The starting design is a 74-residue minibinder that lays its first strand alongside a strand of its target, the photolyase/cryptochrome alpha/beta domain of rice deoxyribodipyrimidine photo-lyase.

Target sequence: GPVVYWMLRDQRLADNWALLHAAGLAAASASPLAVAFALFPRPFLLSARRRQLGFLLRGLRRLAADAAARHLPFFLFTGGPAEIPALVRRLGASTLVADFSPLRPVREALDAVVGDLRREAPGVAVHQVDAHNV

Starting binder: SNWDFLGIDPSKAKDVDPDDFVEDNDLKPLFIVFFSEDGIPYDAYHYEDKDGDMWAHVEVEGDPDNSFIVKVKN

Predicted complex (target, then binder):
């Protein structure tokens, strides 16, 4: 099934070890690869209309364009990462590859997403990659 | 194709203004997908309706009047 790379800390497509790992898994299984990016929720983003949201997110469009040039769909979760497990299930993904982050809110979100997957889609492999060895 | 991967069938697009449909049906935003197909860049704004079904408002990037809304398969 598809491989989903959840982009957290290393927000680029070039020289991204976690993305290279995910691409290797997808190639080995002849499966699609997709990128997921989640914004942590703020009240303003949750209430923004479609046109306002597109304008405010212009900086992320460069990442999306880079992904498009590589034929990778880029999923942007404007309401936060809690919807990632539902996407993983809907796509029939076999693997979630997650970047590592030292920030507590991000670590807590990652733990929650992994917990949801273990309950709701236990067959999905989760690979956490620390591309920023310290 | 990315259409098949995303569960989007453009031939099943509703004959409505997508922004009106979203508002009239109180659809809740979920996520946005940026992708290309045949060299054309698309933005697909995904929503959930009150029954839990998913809808995609798909537009060509930079051409917002070239858009449609369709129920997502899956």
């Amino acid at each position: 099934g598809p491989v989903v790379y959840w982009m957290l800390r290393d927000q680029r497509l070039a020289d991204n070890w976690a993305l290279l790992h995910a691409a290797g898994l997808a190639a080995a299984s002849a499966s699609p690869l997709a990128v997921a990016f989640a914004l942590f929720p703020r009240p303003f983003l949750l209430s923004a209309r479609r046109r306002q949201l597109g304008f405010l997110l212009r900086g992320l469009r460069r990442l999306a364009a880079d992904a498009a040039a590589r034929h990778l769909p880029f999923f942007l979760f404007t309401g936060g990462p809690a919807e990632i497990p539902a996407l993983v299930r809907r796509l029939g993904a076999s693997t979630l590859v997650a970047d590592f982050s030292p920030l507590r809110p991000v670590r807590e979100a990652l733990d929650a997403v992994v917990g949801d997957l273990r309950r709701e889609a236990p067959g999905v492999a989760v690979h956490q990659v620390d591309a920023h060895n310290v | 194709s990315n259409w098949d991967f995303l569960g989007i069938d453009p031939s099943k697009a509703k004959d409505v203004d997508p922004d009106d449909f979203v508002e009239d049906n109180d659809l809740k935003p979920l996520f946005i997908v940026f992708f290309s197909e045949d060299g054309i860049p698309y933005d697909a704004y995904h929503y959930e309706d009150k029954d839990g079904d998913m809808w995609a408002h798909v537009e060509v990037e930079g051409d917002p009047d070239n858009s449609f809304i369709v129920k997502v398969k899956n």

All structures and binding effects here come from computation, not experiment. Binder Ile32 and Phe34 form backbone hydrogen bonds with target Leu76 and Phe74, while Phe5, on the binder's first helix, covers a hydrophobic patch. Acidic binder residues pair with target Arg50 and Arg61. Each step edits the reference, meaning the best design so far, and residues belong to the binder unless marked as the target's.

What happens with Asn2Leu + Phe5Val + Phe34Pro?

Result: The design ranks about the same, and the reference stays. The binder adopts a different pose. Val5 leaves the hydrophobic patch for target Leu45 and Arg50, and Leu2 meets target Leu46. Pro34, which has no backbone NH to donate, loses the pairing with target Phe74 and rests against target Phe75 and Phe77. This says little about what the original pose tolerates.

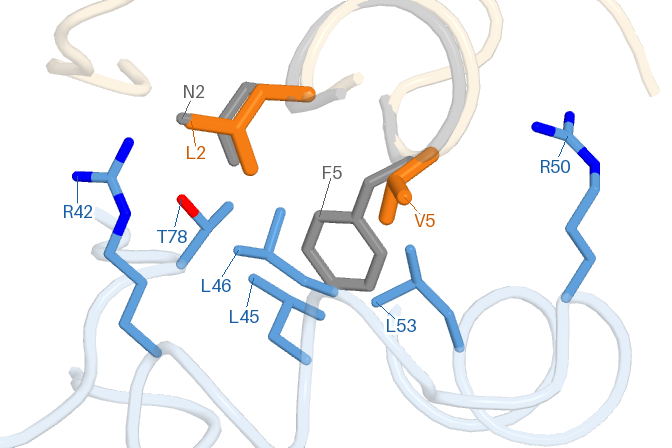
Phe5Val and Asn2Leu near target Leu45, Leu46 and Arg50, with the old binder laid onto the new pose, old side chains gray, new ones orange and target residues blue. The close-ups each come from a single predicted structure, whose polar contacts are dashed; a bond that most other predictions lack is treated as absent in the text.

How does Pro29Leu + Phe31Tyr + Lys73Pro fare?

Result: It ranks better and becomes the reference. On the first strand, Tyr31 keeps the ring's contacts with target Phe75 and Phe77, reaches target Leu87 and hydrogen-bonds to target Arg90. Leu29 and the loop residue Pro73 only graze the target, and Phe5 slips off target Phe75. The tyrosine is a plausible source of the gain, though its effect is not isolated.

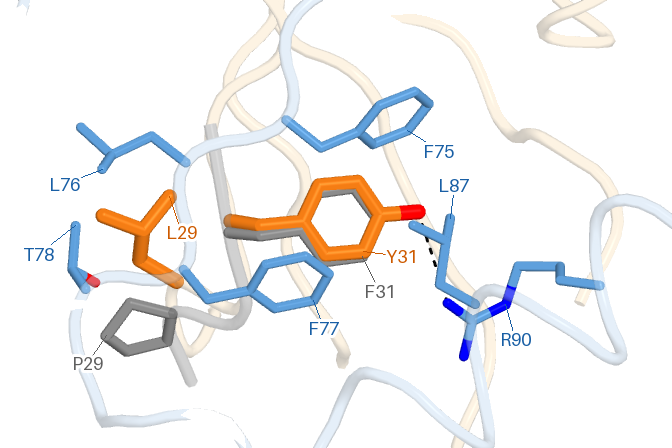
Phe31Tyr and Pro29Leu beside target Phe75, Phe77, Thr78, Leu87 and Arg90.

What follows from Tyr31Gln + Met54Glu?

Result: The pair is predicted to be severely damaging. Gln31 hydrogen-bonds to target Gly79 and Glu83 but gives up the aromatic packing, and Glu54, on the third strand, loses methionine's contact with target Arg90. The pose shifts, drawing Phe5 off much of its patch. The new polar bonds apparently cannot replace the lost packing.

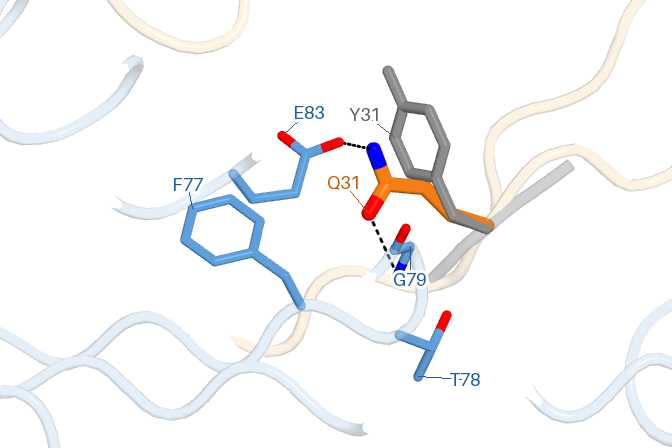
Tyr31Gln near target Phe77, Gly79 and Glu83, with the old binder laid onto the new pose.

Where does Phe34Ile + Glu61Asp land?

Result: It ranks far worse. Ile34 retains the backbone bond and touches target Ala64, but no longer packs against target Phe74 and Leu76. In a loop, the shorter Asp61 loses the salt bridge to target Arg61. Both side chains seem to lack reach, and a new bridge from Glu48 to target Arg90 does not compensate.

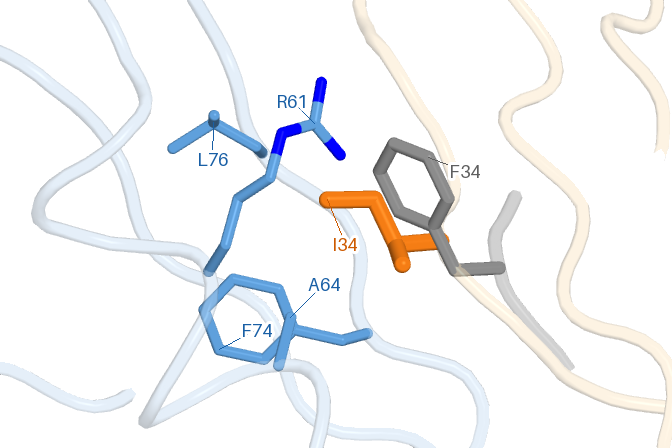
Phe34Ile among target Arg61, Ala64, Phe74 and Leu76.

And what of Phe34Leu + Met54Phe + Asn74Asp?

Result: This design ranks worse. Leu34 contacts target Leu60, Arg61, Ala64 and Leu76, and its backbone bond moves from target Phe74 to Leu76 as the pose shifts. Positions 54 and 74 meet target Arg90 much as before. Phe5 and Tyr31 both lose some packing, which may be the price of the shift.

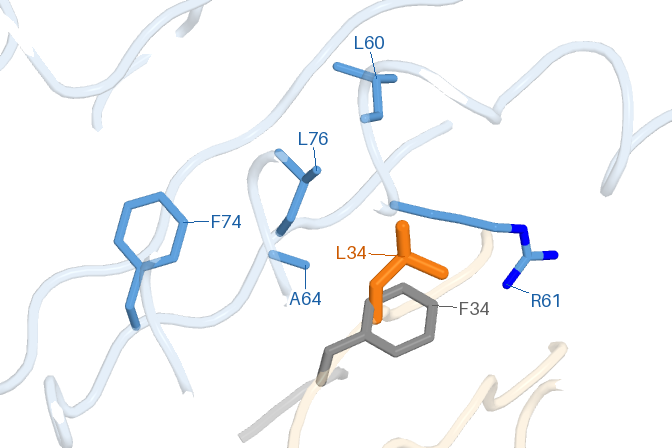
Phe34Leu among target Leu60, Arg61, Ala64, Phe74 and Leu76.

What does Leu29His + Ile32Arg do?

Result: The rank is essentially unchanged, so the reference stands. The pose, however, is different. The backbone of Arg32 pairs with target Gln128 instead of target Leu76, and His29 makes a backbone hydrogen bond with target Asn133. Similar ranks can conceal quite different interfaces.

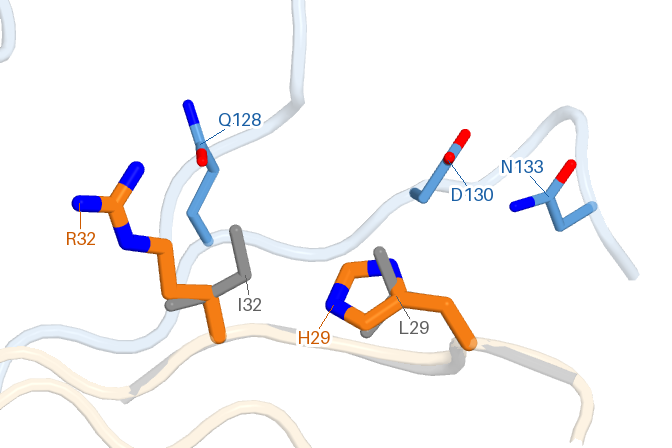
Ile32Arg and Leu29His near target Gln128, Asp130 and Asn133, with the old binder laid onto the new pose.

How does the binder respond to Phe5Leu + Tyr31Phe + Ser36Thr?

Result: These edits are predicted to be highly damaging. The binder cannot be placed reliably, so there are no new contacts to interpret. In the reference, Phe5 spans target Pro2, Pro32, Ala34, Pro73 and Leu91, Tyr31 bonds to target Arg90, and Ser36 only skims the surface. Since the starting design docks with Phe31, suspicion falls on the smaller Leu5, without proof.

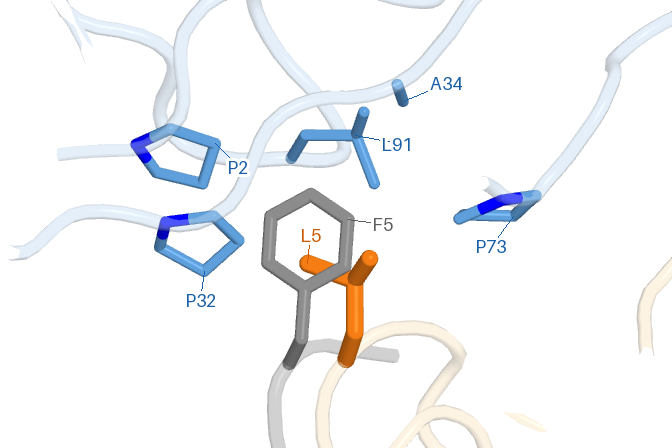
Phe5Leu with target Pro2, Pro32, Ala34, Pro73 and Leu91.

What comes of Asp43Val + Glu61Trp + Pro73Tyr?

Result: It probably ranks worse and is set aside. Asp43, on the second strand, and Glu61 both surrender salt bridges to target Arg61. Trp61 lies against target Arg61, Ala64 and Ala65, while Val43 and Tyr73 find no lasting partner. Added hydrophobic surface may be a poor exchange for charge pairing here.

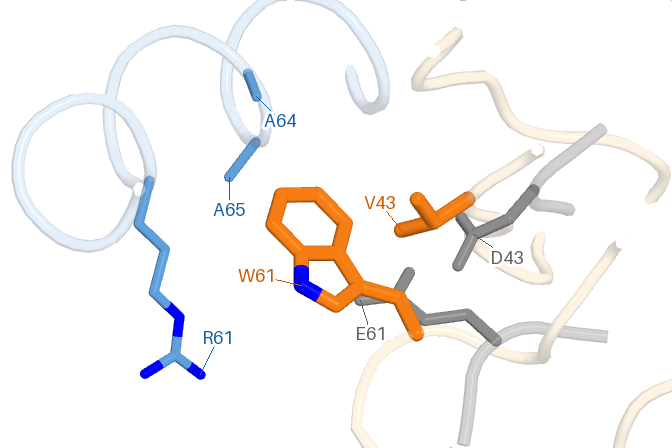
Glu61Trp and Asp43Val beside target Arg61, Ala64 and Ala65.

How does Tyr31Ile + Phe34Ile compare with the reference?

Result: It ranks worse. Of the tyrosine's partners, Ile31 keeps only target Phe77, and Ile34 loses target Leu76. Isoleucine generally suits a strand, but it seems unable to cover this surface as broadly as the rings do.

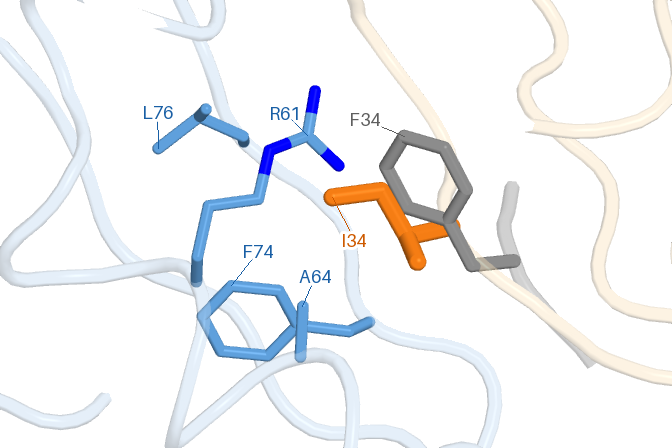
Phe34Ile shown with target Arg61, Ala64, Phe74 and Leu76.

What is the effect of Ile32Thr + Glu61Asp?

Result: The pair is predicted to be tolerated, with no gain to carry forward. Thr32 preserves the backbone bond to target Leu76. Asp61 again loses target Arg61, which now receives a hydrogen bond from Tyr45 and packing from Phe34. This points toward Phe34Ile as the main problem in the earlier step containing Glu61Asp.

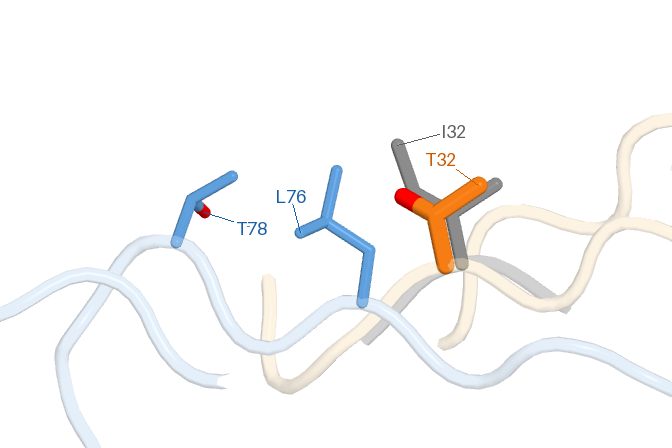
Ile32Thr beside target Leu76 and Thr78.

What about Leu6Phe + Phe34Val?

Result: The design ranks far worse. No dependable arrangement of the complex emerges, so contacts cannot explain the loss. A ring at position 6 might crowd target Phe75, where leucine sits, and valine is probably too short to span target Ala64, Phe74 and Leu76.

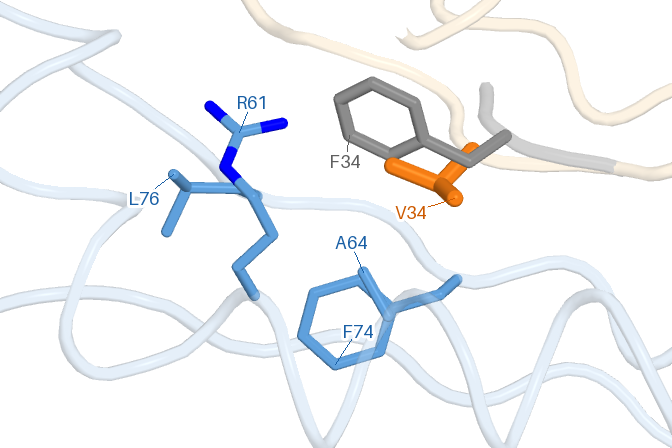
Phe34Val with target Arg61, Ala64, Phe74 and Leu76.

Where does Leu6Ile + Asn74Trp leave the design?

Result: It ranks about level with the reference and is not kept. Ile6 trades target Phe75 for target Pro73 and a backbone hydrogen bond with target Arg90. At the chain's end, Trp74 brushes that arginine as lightly as asparagine does. Elsewhere, gains by Asn2, Leu29 and Ile32 may offset losses by Tyr31 and Met54.

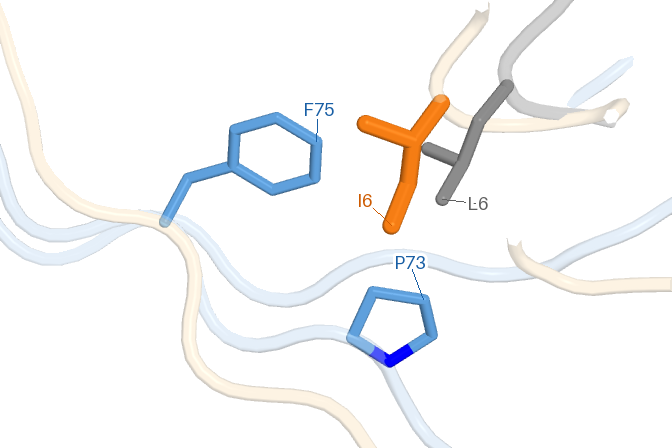
Leu6Ile beside target Pro73 and Phe75.

How does Asn2Gln + His46Gln turn out?

Result: This step is predicted to be advantageous, and both edits enter the reference. Where Asn2 hardly reaches target Pro73, Gln2 packs against it and hydrogen-bonds to the backbone of target His71. The extra methylene plausibly supplies the reach. Position 46, on the second strand, has no persistent target contact before or after, although an indirect contribution remains possible.

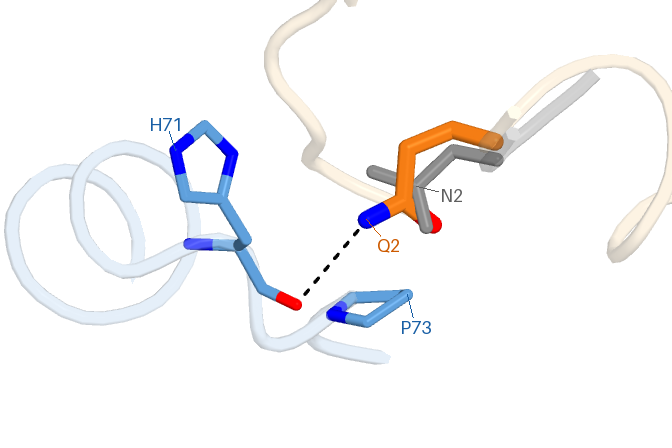
Asn2Gln beside target His71 and Pro73.

What happens under Phe34Val + Met54Glu?

Result: The combination ranks worse. Val34 holds the backbone bond and target Ala64 but loses the packing against target Phe74 and Leu76. Glu54 gains a salt bridge to target Arg90, while Tyr31 loses its hydrogen bond to that arginine and its contact with target Leu87. The new charge pair appears insufficient to cover these losses.

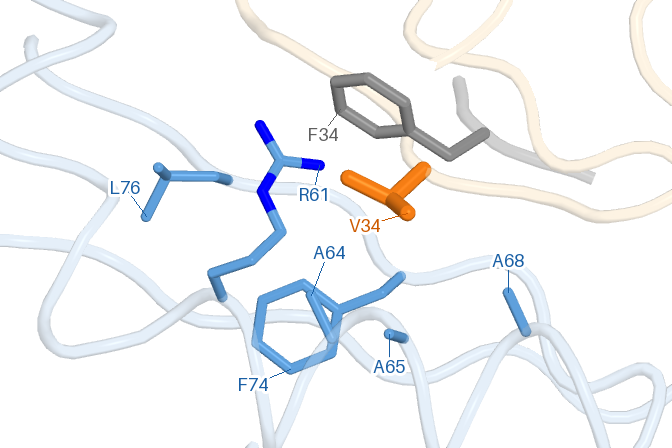
Phe34Val among target Ala64, Ala68, Phe74 and Leu76.

What do Leu30Asn + Val33Ile + Ser36Leu do along the first strand?

Result: They are predicted to be damaging, though with some doubt. Asn30 loses leucine's packing against target Glu83. The larger Ile33 and Leu36 merely keep their respective partners, target Phe75 and Ala68. Tyr31 also parts from target Leu87 and Met54 from target Arg90, so the extra bulk seems to buy little.

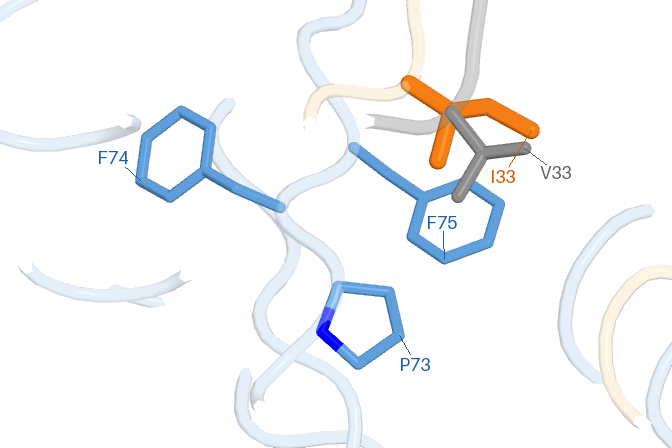
Val33Ile beside target Pro73, Phe74 and Phe75.

How does Leu29Pro + Ile40Glu rank?

Result: It ranks about the same, leaving the reference in place. Position 29 swaps a glancing contact with target Thr78 for one with target Leu46, and position 40, on the second strand, still has no stable partner. Tyr31 loses its hydrogen bond to target Arg90 while Glu23 gains a salt bridge to target Arg49, suggesting that the tyrosine's bond is replaceable.

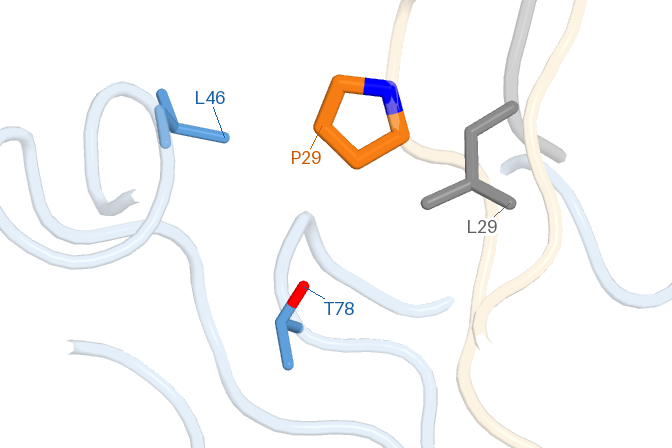
Leu29Pro near target Leu46 and Thr78.

What does Leu30Asn + Phe34Tyr bring?

Result: The design ranks better and becomes the reference. Tyr34 preserves the ring's packing against target Ala64, Phe74 and Leu76, along with the backbone bond. Asn30 leaves target Glu83 and just grazes target Phe77. Elsewhere, Glu23 bridges to target Arg49 and the backbone of Pro64 bonds to target Arg50. Contacts at the edited positions do not explain the gain, and neither edit is tested alone.

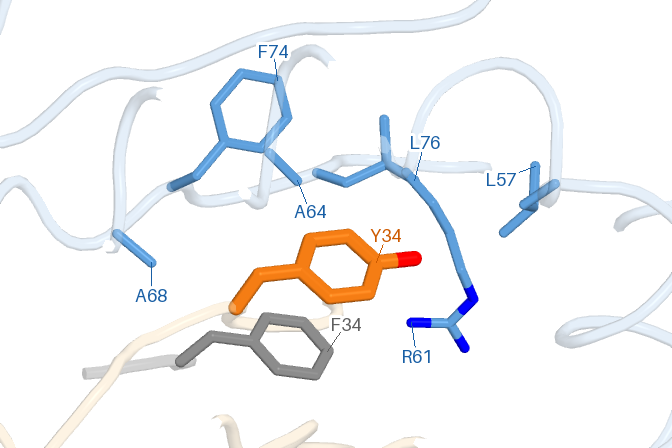
Phe34Tyr among target Leu57, Arg61, Ala64, Phe74 and Leu76.

This is the best design overall. It carries Asn2Gln + Pro29Leu + Leu30Asn + Phe31Tyr + Phe34Tyr + His46Gln + Lys73Pro, ranks far better than the start and has a confidently predicted interface.

Final binder: SQWDFLGIDPSKAKDVDPDDFVEDNDLKLNYIVYFSEDGIPYDAYQYEDKDGDMWAHVEVEGDPDNSFIVKVPN

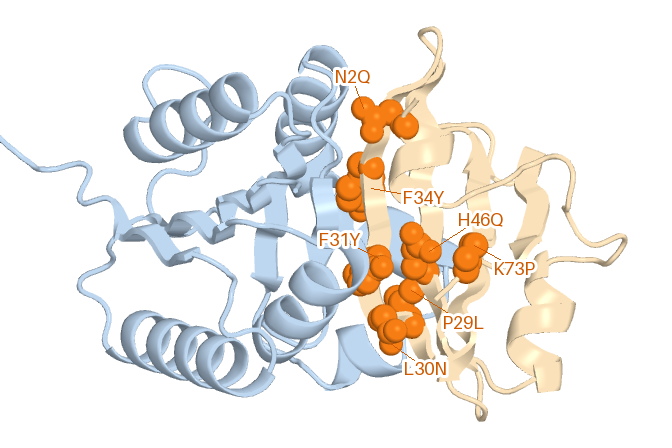
The whole final complex, with the target pale blue, the binder pale orange and side chains that differ from the start as orange spheres.

So what does this target want from a binder? The predictions favor a strand whose backbone pairs with target Leu76 and Phe74 at positions 32 and 34, and which carries aromatic rings at 31 and 34. Tyrosine fills both places in the best design, one facing target Phe75, Phe77 and Leu87, the other target Ala64, Phe74 and Leu76. On the first helix, they favor Phe5 over the proline-rich patch and Gln2 reaching the backbone of target His71. Around this core, acidic side chains meet arginines: Asp19 and Glu59 at target Arg50, Glu23 at target Arg49, Asp65 at target Arg51, and Asp43 and Glu61 at target Arg61.

With the caution that every edit comes in company, the predictions disfavor isoleucine, leucine or valine at 34, glutamine or isoleucine at 31, and probably the removal of both acids facing target Arg61. Positions 29, 40 and 74, which touch the target little or not at all, appear more forgiving.